Mutating a minibinder against Cyclin-A2

The binder covers a stretch of Cyclin-A2 made of helices and their neighboring loops, where hydrophobic side chains lie among charged ones and exposed backbone. It meets this surface with two helices and the loops around them.

Target sequence: LVTRDDSPMDMSVVEGEDKPVNVNEVPEYAAEIHAYLREMELKTRPKAGYMKKQPDITNSMRAILVDWLVEVGEEYKLQNETLYLAVNYIDRFLSSMSVLRGKLQLVGTAAMLLASKFEEIYPPEVAEFVYITDDTYTKKQVLRMEQLVLKVLSFDLAAPTIYQFLTQYFLHQSVSKQVESLSMYLGELSLVDSEPFLKYLPSQTAAAAYVLANNTVTGGSWPQSLVEMSGYSLEDLMPCVEDLHKMYLNATQHAQQSVREKYKGPKYHEVSSIQAPATLQLN

Starting binder: MKAEQIIFEVLLEKVMRLAKQFLKYGTFTDEEKEEVAKSQFKHSSEENFEKALKELKELIEEHRKKQ

This is the structural model for those sequences.
């Protein structure tokens, strides 16, 4: 389905000084932008082991929530970045707030609403978010939870994401659309399973996803240009690459399938149908 | 310097969109608006931080005139 708009492609040319530029569209400053993202990802990092301290919710329940948010994003045609932001907000919220299982979807709904308001030009209305919960929560409850999430996050909403780092890597080292989409698929799969992926920084997971996707499609690896840009050697990335590979091999058996179904579509070049290599052959 | 200004301009656009959405529902106080600016622009220059606060205040005042 093609949606035509009178987007600012156009307006940005006319009034660049008066409108914020998209940092992902300024390649001449890529190194400085990367350094900024690396600094900021440390400041917006969830506590890797937080689920052990949650008395009423589990990693399995979180996986169900994230899988549902993937579906919500597809239903409302939200940017992938919005999903990554919402998951970051959820994990940071749960790092400090105990949540009963009956309220977990409320936290997720509020986080997705907040991420939409931050990232989307035309976010869905609050009523849409209420309706997608099948009216499990009232509009008042969603808005109050949104305010609480914002306060718990200390208003720090500009979290660097796997999506942002992948975009920077692609700008620095161009790849085929298949490698690009497969990298995005692997990054999004990692959102679903906080074990083991919460222990990796977004920059690490993005780099590992690039490595595995590039290897799967082309037989290549981690190019020297990205070693220099990112500061990660292939050896640095191997634990995350191995975890991603295990996840990729098992994706068809995973209890949650929304990411796989999303990436079966032509928009993403059907990359979720590409079979994972049985073994890693990396240089 | 230029990369820092570009990052600020992108962030300001997003924050202004967020503030407009929150004012639609009347869920933020003037104090909470200041907290948003402090959190979002804490790495910005003092000049850019003051610019962000000025724009947020103007948005709130414009919203009040429509009420």
């Amino acid at each position: 389905l093609v949606t035509r708009d009178d987007s600012p492609m156009d307006m940005s040319v006319v009034e660049g000084e008066d409108k914020p530029v998209n940092v992902n569209e300024v390649p001449e400053y890529a190194a400085e932008i990367h350094a900024y993202l690396r600094e900021m990802e440390l400041k917006t990092r969830p506590k890797a082991g937080y689920m052990k301290k949650q008395p009423d919710i589990t990693n399995s329940m979180r996986a169900i929530l994230v899988d549902w948010l993937v579906e919500v994003g597809e239903e409302y045609k939200l940017q992938n970045e919005t999903l990554y932001l919402a998951v970051n907000y959820i994990d940071r919220f749960l790092s400090s707030m105990s949540v009963l299982r009956g309220k977990l979807q409320l936290v997720g709904t509020a986080a997705m609403l907040l991420a939409s308001k931050f990232e989307e030009i035309y976010p869905p209305e609050v009523a849409e978010f209420v309706y997608i919960t099948d009216d499990t929560y009232t509009k008042k409850q969603v808005l109050r939870m949104e305010q609480l999430v914002l306060k718990v996050l200390s208003f720090d909403l500009a979290a660097p994401t796997i999506y942002q780092f992948l975009t920077q890597y692609f700008l620095h080292q161009s790849v085929s659309k298949q490698v690009e989409s497969l990298s995005m698929y692997l990054g999004e799969l990692s959102l679903v399973d906080s074990e083991p992926f919460l222990k990796y920084l977004p920059s690490q997971t993005a780099a590992a996803a690039y490595v595995l996707a590039n290897n799967t499609v082309t037989g290549g690896s981690w190019p020297q240009s990205l070693v220099e840009m990112s500061g990660y050697s292939l050896e640095d990335l191997m634990p995350c690459v191995e975890d991603l590979h295990k996840m990729y091999l098992n994706a068809t058996q995973h209890a949650q399938q929304s990411v796989r179904e999303k990436y079966k579509g032509p928009k993403y070049h059907e990359v979720s149908s590409i079979q994972a290599p049985a073994t890693l052959q990396l240089n | 310097m230029k990369a820092e200004q570009i990052i600020f301009e992108v962030l300001l656009e997003k924050v202004m969109r967020l503030a407009k959405q929150f004012l639609k529902y009347g869920t933020f106080t003037d104090e909470e608006k200041e907290e948003v600016a402090k959190s979002q622009f804490k790495h910005s220059s003092e000049e850019n931080f003051e610019k962000a606060l000025k724009e947020l205040k103007e948005l709130i005042e414009e919203h009040r005139k429509k009420q």

All structures and binding outcomes here come from computation, and none has been tested experimentally. Each mutant alters the binder and is compared with the template, the best design so far.

The first mutant combines Leu18 to Glu, Glu32 to Lys and Lys42 to Glu, and is predicted to diminish binding sharply. In the template, Leu18 rests against target Lys117, while Glu32 and Lys42 form salt bridges with target Lys151 and Asp156. Reversing both charges could turn attraction into repulsion, but the mutant has no reliable pose in which to check this.

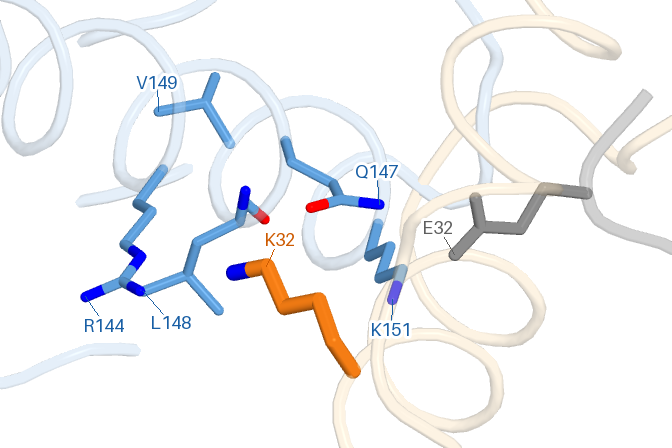
Glu32 to Lys, overlaid on the template's pose near target Gln147 and Lys151, with the old side chain gray, the new one orange and target residues blue. The close-ups each come from a single predicted structure, whose polar contacts are dashed; some don't hold up in repeat predictions, and the text doesn't count them.

Glu13 to Met, Lys14 to His and Phe28 to Leu together also bring a large predicted loss of binding. The original residues touch target Pro20, Phe118 and Leu150, respectively, and Lys14 pairs with target Glu119. Shorter and mostly neutral, histidine would struggle to keep that salt bridge, though with the pose uncertain, any of the mutations could be responsible.

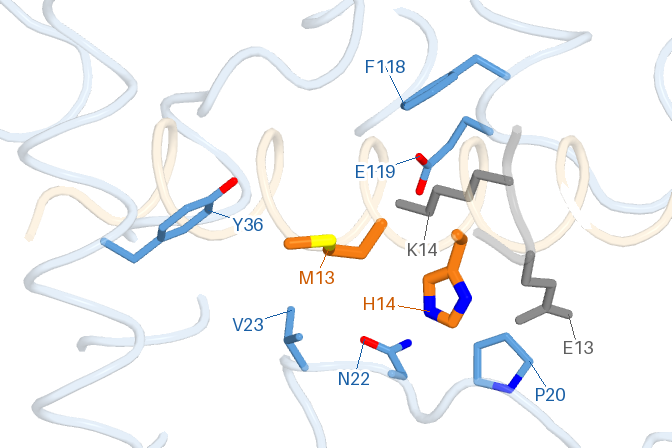
Lys14 to His and Glu13 to Met, overlaid on the template's pose near target Pro20, Phe118 and Glu119.

Ser39 to Asn leaves predicted binding essentially unchanged. Both small polar residues hydrogen-bond to the backbone of target Ser154 and lie against target Phe155. Asparagine's extra contact with Ser154 brings no evident benefit, and serine stays.

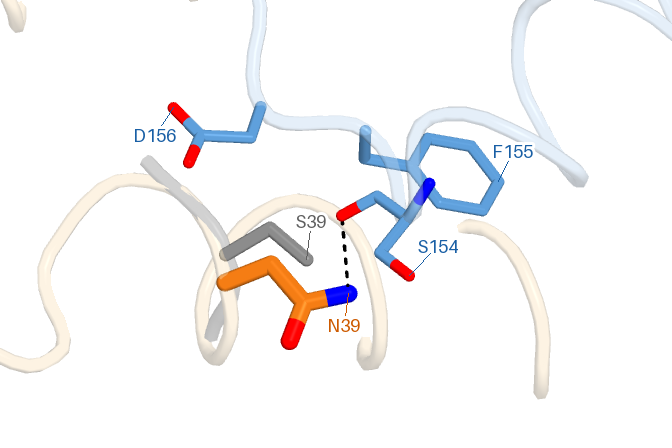
Ser39 to Asn beside target Ser154, Phe155 and Asp156.

Gln40 to Asn is predicted to boost binding greatly. From the second helix, glutamine hydrogen-bonds to the backbone of target Phe155, whereas asparagine also engages the backbone of target Leu157 and Ala158. Being one methylene shorter probably sets the same amide group where it fits this loop better. Binder Glu32 also gains contact with target Phe155, and this mutant becomes the template.

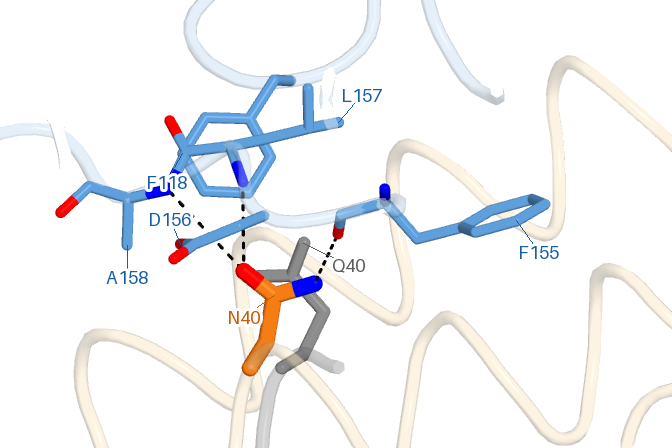
Gln40 to Asn beside target Phe155, Leu157 and Ala158.

With Lys14 to Ser, Glu32 to Leu and Val36 to Ile, predicted binding falls steeply. No dependable pose emerges. Serine is too short to reproduce lysine's contacts with target Phe118 and Glu119, and the other mutations reshape side chains lying against target Phe155. Their separate effects are unknown.

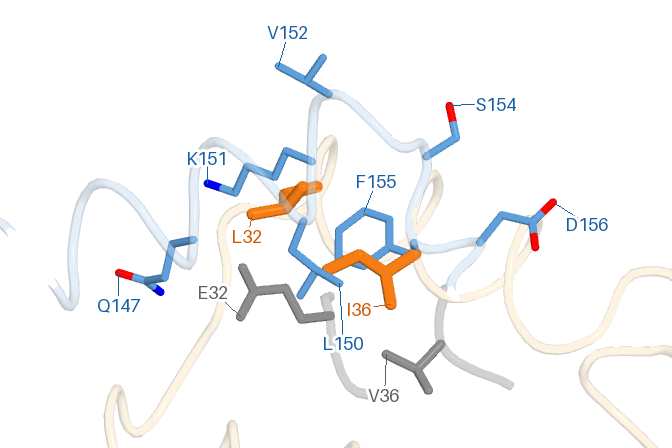
Glu32 to Leu and Val36 to Ile, overlaid on the template's pose near target Lys151 and Phe155.

Lys24 to Arg is predicted to diminish binding severely, although it preserves the charge. Lysine forms a salt bridge with target Glu125, but arginine finds no lasting partner. The pose moves: binder Phe22 loses target Leu114 and Glu146, and binder Tyr25 loses its hydrogen bond to target Glu125. The damage thus appears to spread well beyond one ion pair.

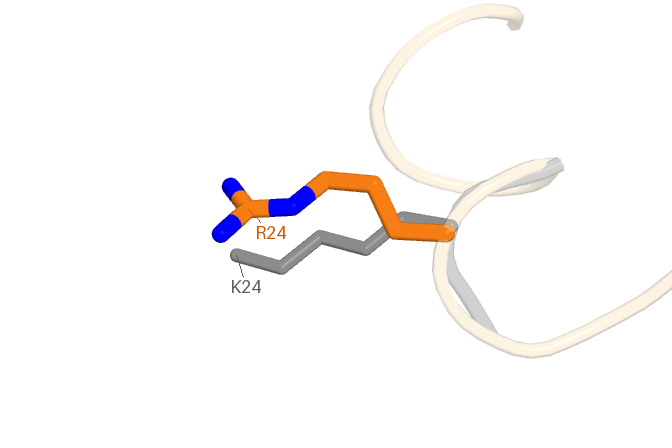
Lys24 to Arg, with the old binder overlaid on the new pose and no target residue near enough to draw.

Combining Lys2 to Trp, Ser39 to Pro and Asn40 to Gln causes a large drop in predicted binding. The mutant cannot be placed with confidence. Lys2 only grazes target Tyr29, but the other positions both bond to the target's backbone. Proline removes serine's hydroxyl and may distort the helix, while glutamine undoes the earlier gain at position 40.

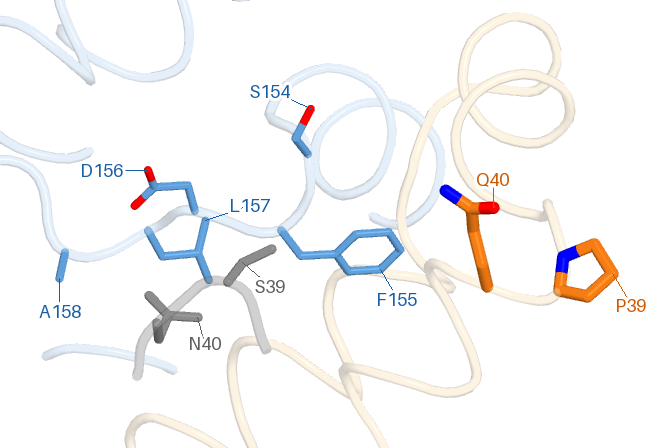
Asn40 to Gln and Ser39 to Pro, overlaid on the template's pose near target Ser154 through Ala158.

Tyr25 to Glu is predicted to boost binding. Tyrosine, late in the first helix, lies against target Lys117 and Val126 and hydrogen-bonds to target Glu125 and the Val126 backbone. Glutamate trades these interactions for a salt bridge with Lys117 and contact with target Leu143. The ion pair seems to outweigh both the lost ring and the like charge of nearby target Glu146. Binder Arg17 also gains contact with target Ile121, while binder Phe22 loses Glu146. Glu25 joins the template.

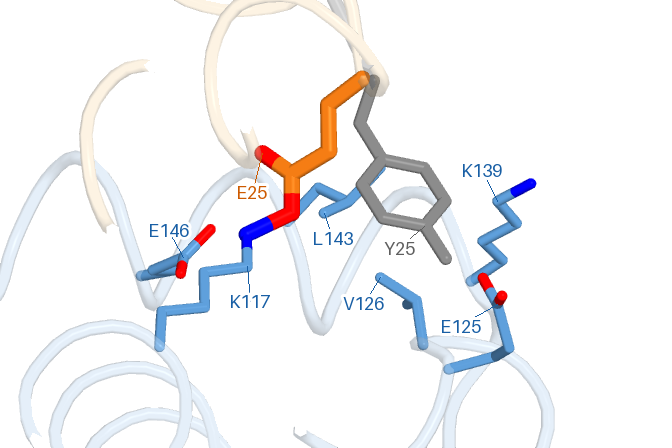
Tyr25 to Glu among target Lys117, Glu125, Val126, Leu143 and Glu146.

Phe22 to Val, Thr27 to Val and His43 to Trp are together predicted to diminish binding greatly. Valine at position 22 no longer reaches target Leu114 and Leu150, and tryptophan only brushes target Met40 and Lys43, losing histidine's hydrogen bond to the latter. Position 27 keeps its backbone bond to target Gln147 but leaves target Leu143, and binder Lys24 loses its salt bridge. Reduced hydrophobic burial is a plausible cause, though no mutation is isolated.

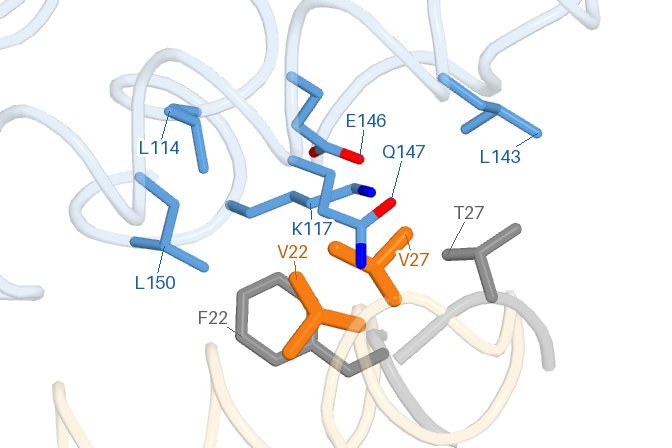
Thr27 to Val and Phe22 to Val near target Leu114, Leu143, Gln147 and Leu150.

Arg17 to Lys diminishes predicted binding. Lysine keeps hydrogen bonds to the backbone of target Glu119 and Glu120 and adds target Phe118, but loses contact with target Ile121. Binder Thr27 also loses its backbone bond to target Gln147, so the cost may lie partly away from the mutation. Arginine stays.

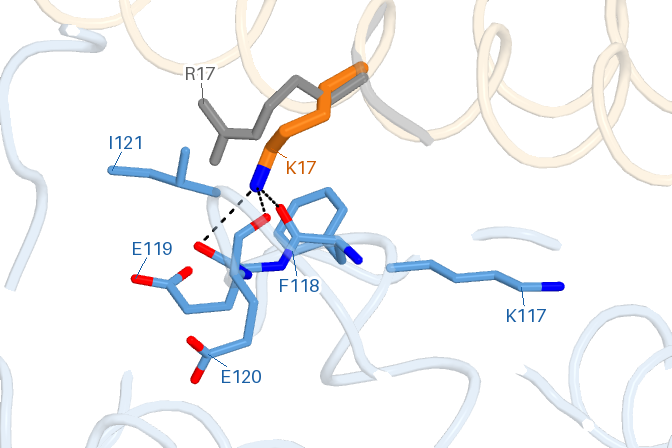
Arg17 to Lys beside target Phe118, Glu119, Glu120 and Ile121.

Ile6 to Leu makes little difference to predicted binding. Early in the first helix, leucine still meets target Val23 and Tyr29 but gives up target Val21 and Val26, and binder Arg17 parts from target Ile121. This hydrophobic patch apparently tolerates either shape, and the template keeps isoleucine.

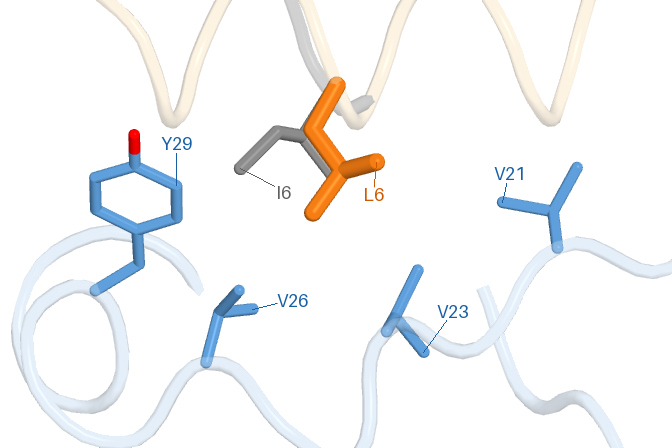
Ile6 to Leu among target Val21, Val23, Val26 and Tyr29.

Glu25 to Ile is predicted to diminish binding. Isoleucine cannot form the salt bridge and only skims target Lys117, Val126 and Leu143. A salt bridge gained between binder Lys42 and target Asp156 does not compensate. Glutamate now outranks both an aromatic and an aliphatic residue here, suggesting that its charge matters.

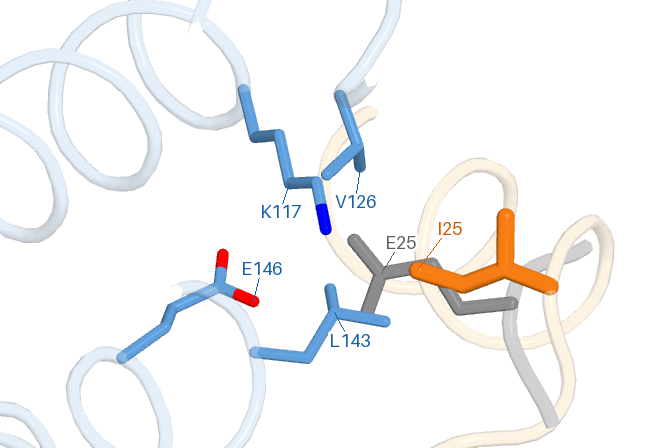
Glu25 to Ile near target Lys117, Val126, Leu143 and Glu146.

The combination of Ala3 to Tyr, Leu18 to Ala and Glu35 to Leu sharply lowers predicted binding. Its pose is unresolved. Tyrosine may crowd target Tyr29 and Glu32, where alanine fits, and shrinking Leu18 may leave a gap at target Lys117 and Phe118. Glu35 lies against target Phe155, so its replacement could also contribute.

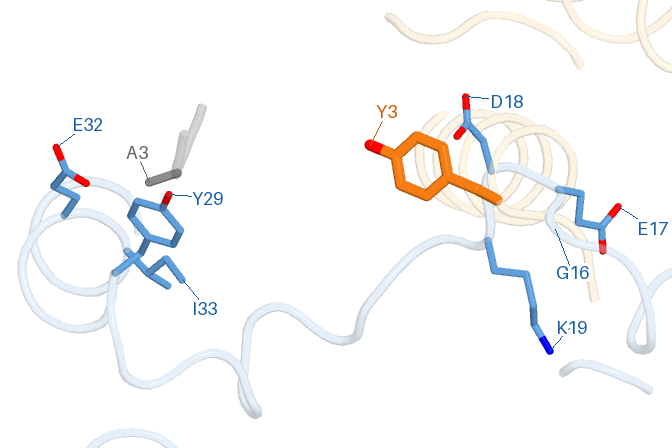
Ala3 to Tyr, overlaid on the template's pose near target Tyr29, Glu32 and Ile33.

Lys2 to Ser, Val10 to Asp and Leu18 to Val together are predicted to boost binding. Position 2 remains marginal to target Tyr29, and Asp10 keeps target Val23 while losing Val21 and Asn22. Val18 retains target Lys117 and Phe118 and adds Leu157. Elsewhere, binder Arg17 exchanges target Ile121 for Glu120, and binder His43 loses its hydrogen bond. Valine's new hydrophobic contact may help, but the credit belongs to the set, all of which enters the template.

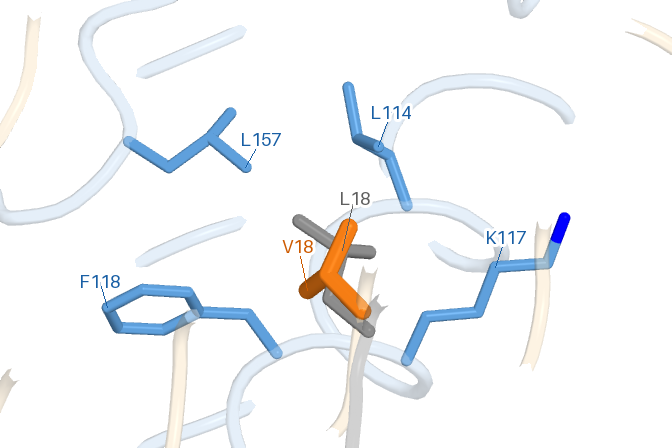
Leu18 to Val among target Leu114, Lys117, Phe118 and Leu157.

On this template, Arg17 to Lys leaves predicted binding about level. Arginine bonds to the backbone of target Phe118 and Glu119, and lysine to that of Glu119 and Glu120. The contacts do not clearly explain why the same mutation was costly before, but its effect seems to depend on the surrounding design. Arginine is retained.

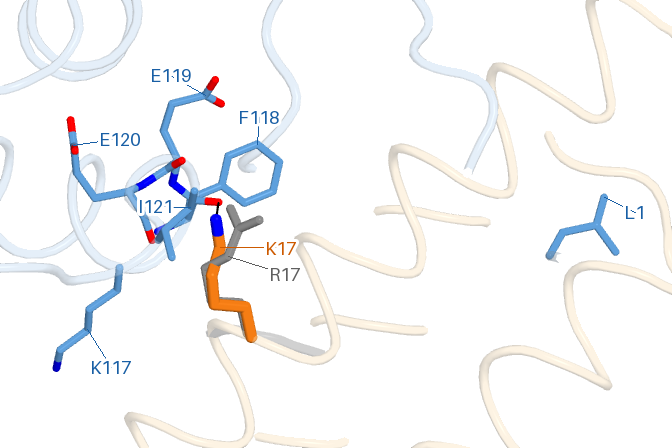
Arg17 to Lys near target Phe118, Glu119 and Glu120.

The best design carries Lys2 to Ser, Val10 to Asp, Leu18 to Val, Tyr25 to Glu and Gln40 to Asn. It has a confidently modelled interface and is predicted to bind far better than the starting binder.

Final binder: MSAEQIIFEDLLEKVMRVAKQFLKEGTFTDEEKEEVAKSNFKHSSEENFEKALKELKELIEEHRKKQ

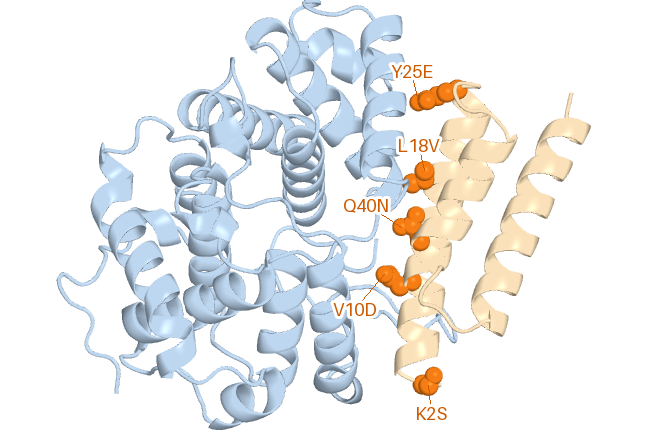
The final complex, with the target pale blue, the binder pale orange and side chains that differ from the start as orange spheres.

Against this surface, the predictions most clearly favor a short amide at binder position 40, bonding to the backbone of target Phe155, Leu157 and Ala158, and glutamate at position 25, pairing with target Lys117. They retain Lys14 opposite target Glu119, Glu32 opposite target Lys151, arginine at 17 against the target's backbone and a small polar residue at 39.

Hydrophobic contacts complete the favored interface: isoleucine or leucine at binder position 6 against target Val23 and Tyr29, Leu11 and Val18 against target Phe118, Phe22 and Phe28 around target Leu150, and Val36 against target Phe155. The predictions argue against arginine at 24, isoleucine or tyrosine at 25 and glutamine at 40. Less certainly, since these mutations come only in groups, they discourage reversing paired charges, shortening Lys14, shrinking Phe22, adding bulk at position 3 and placing proline in the second helix.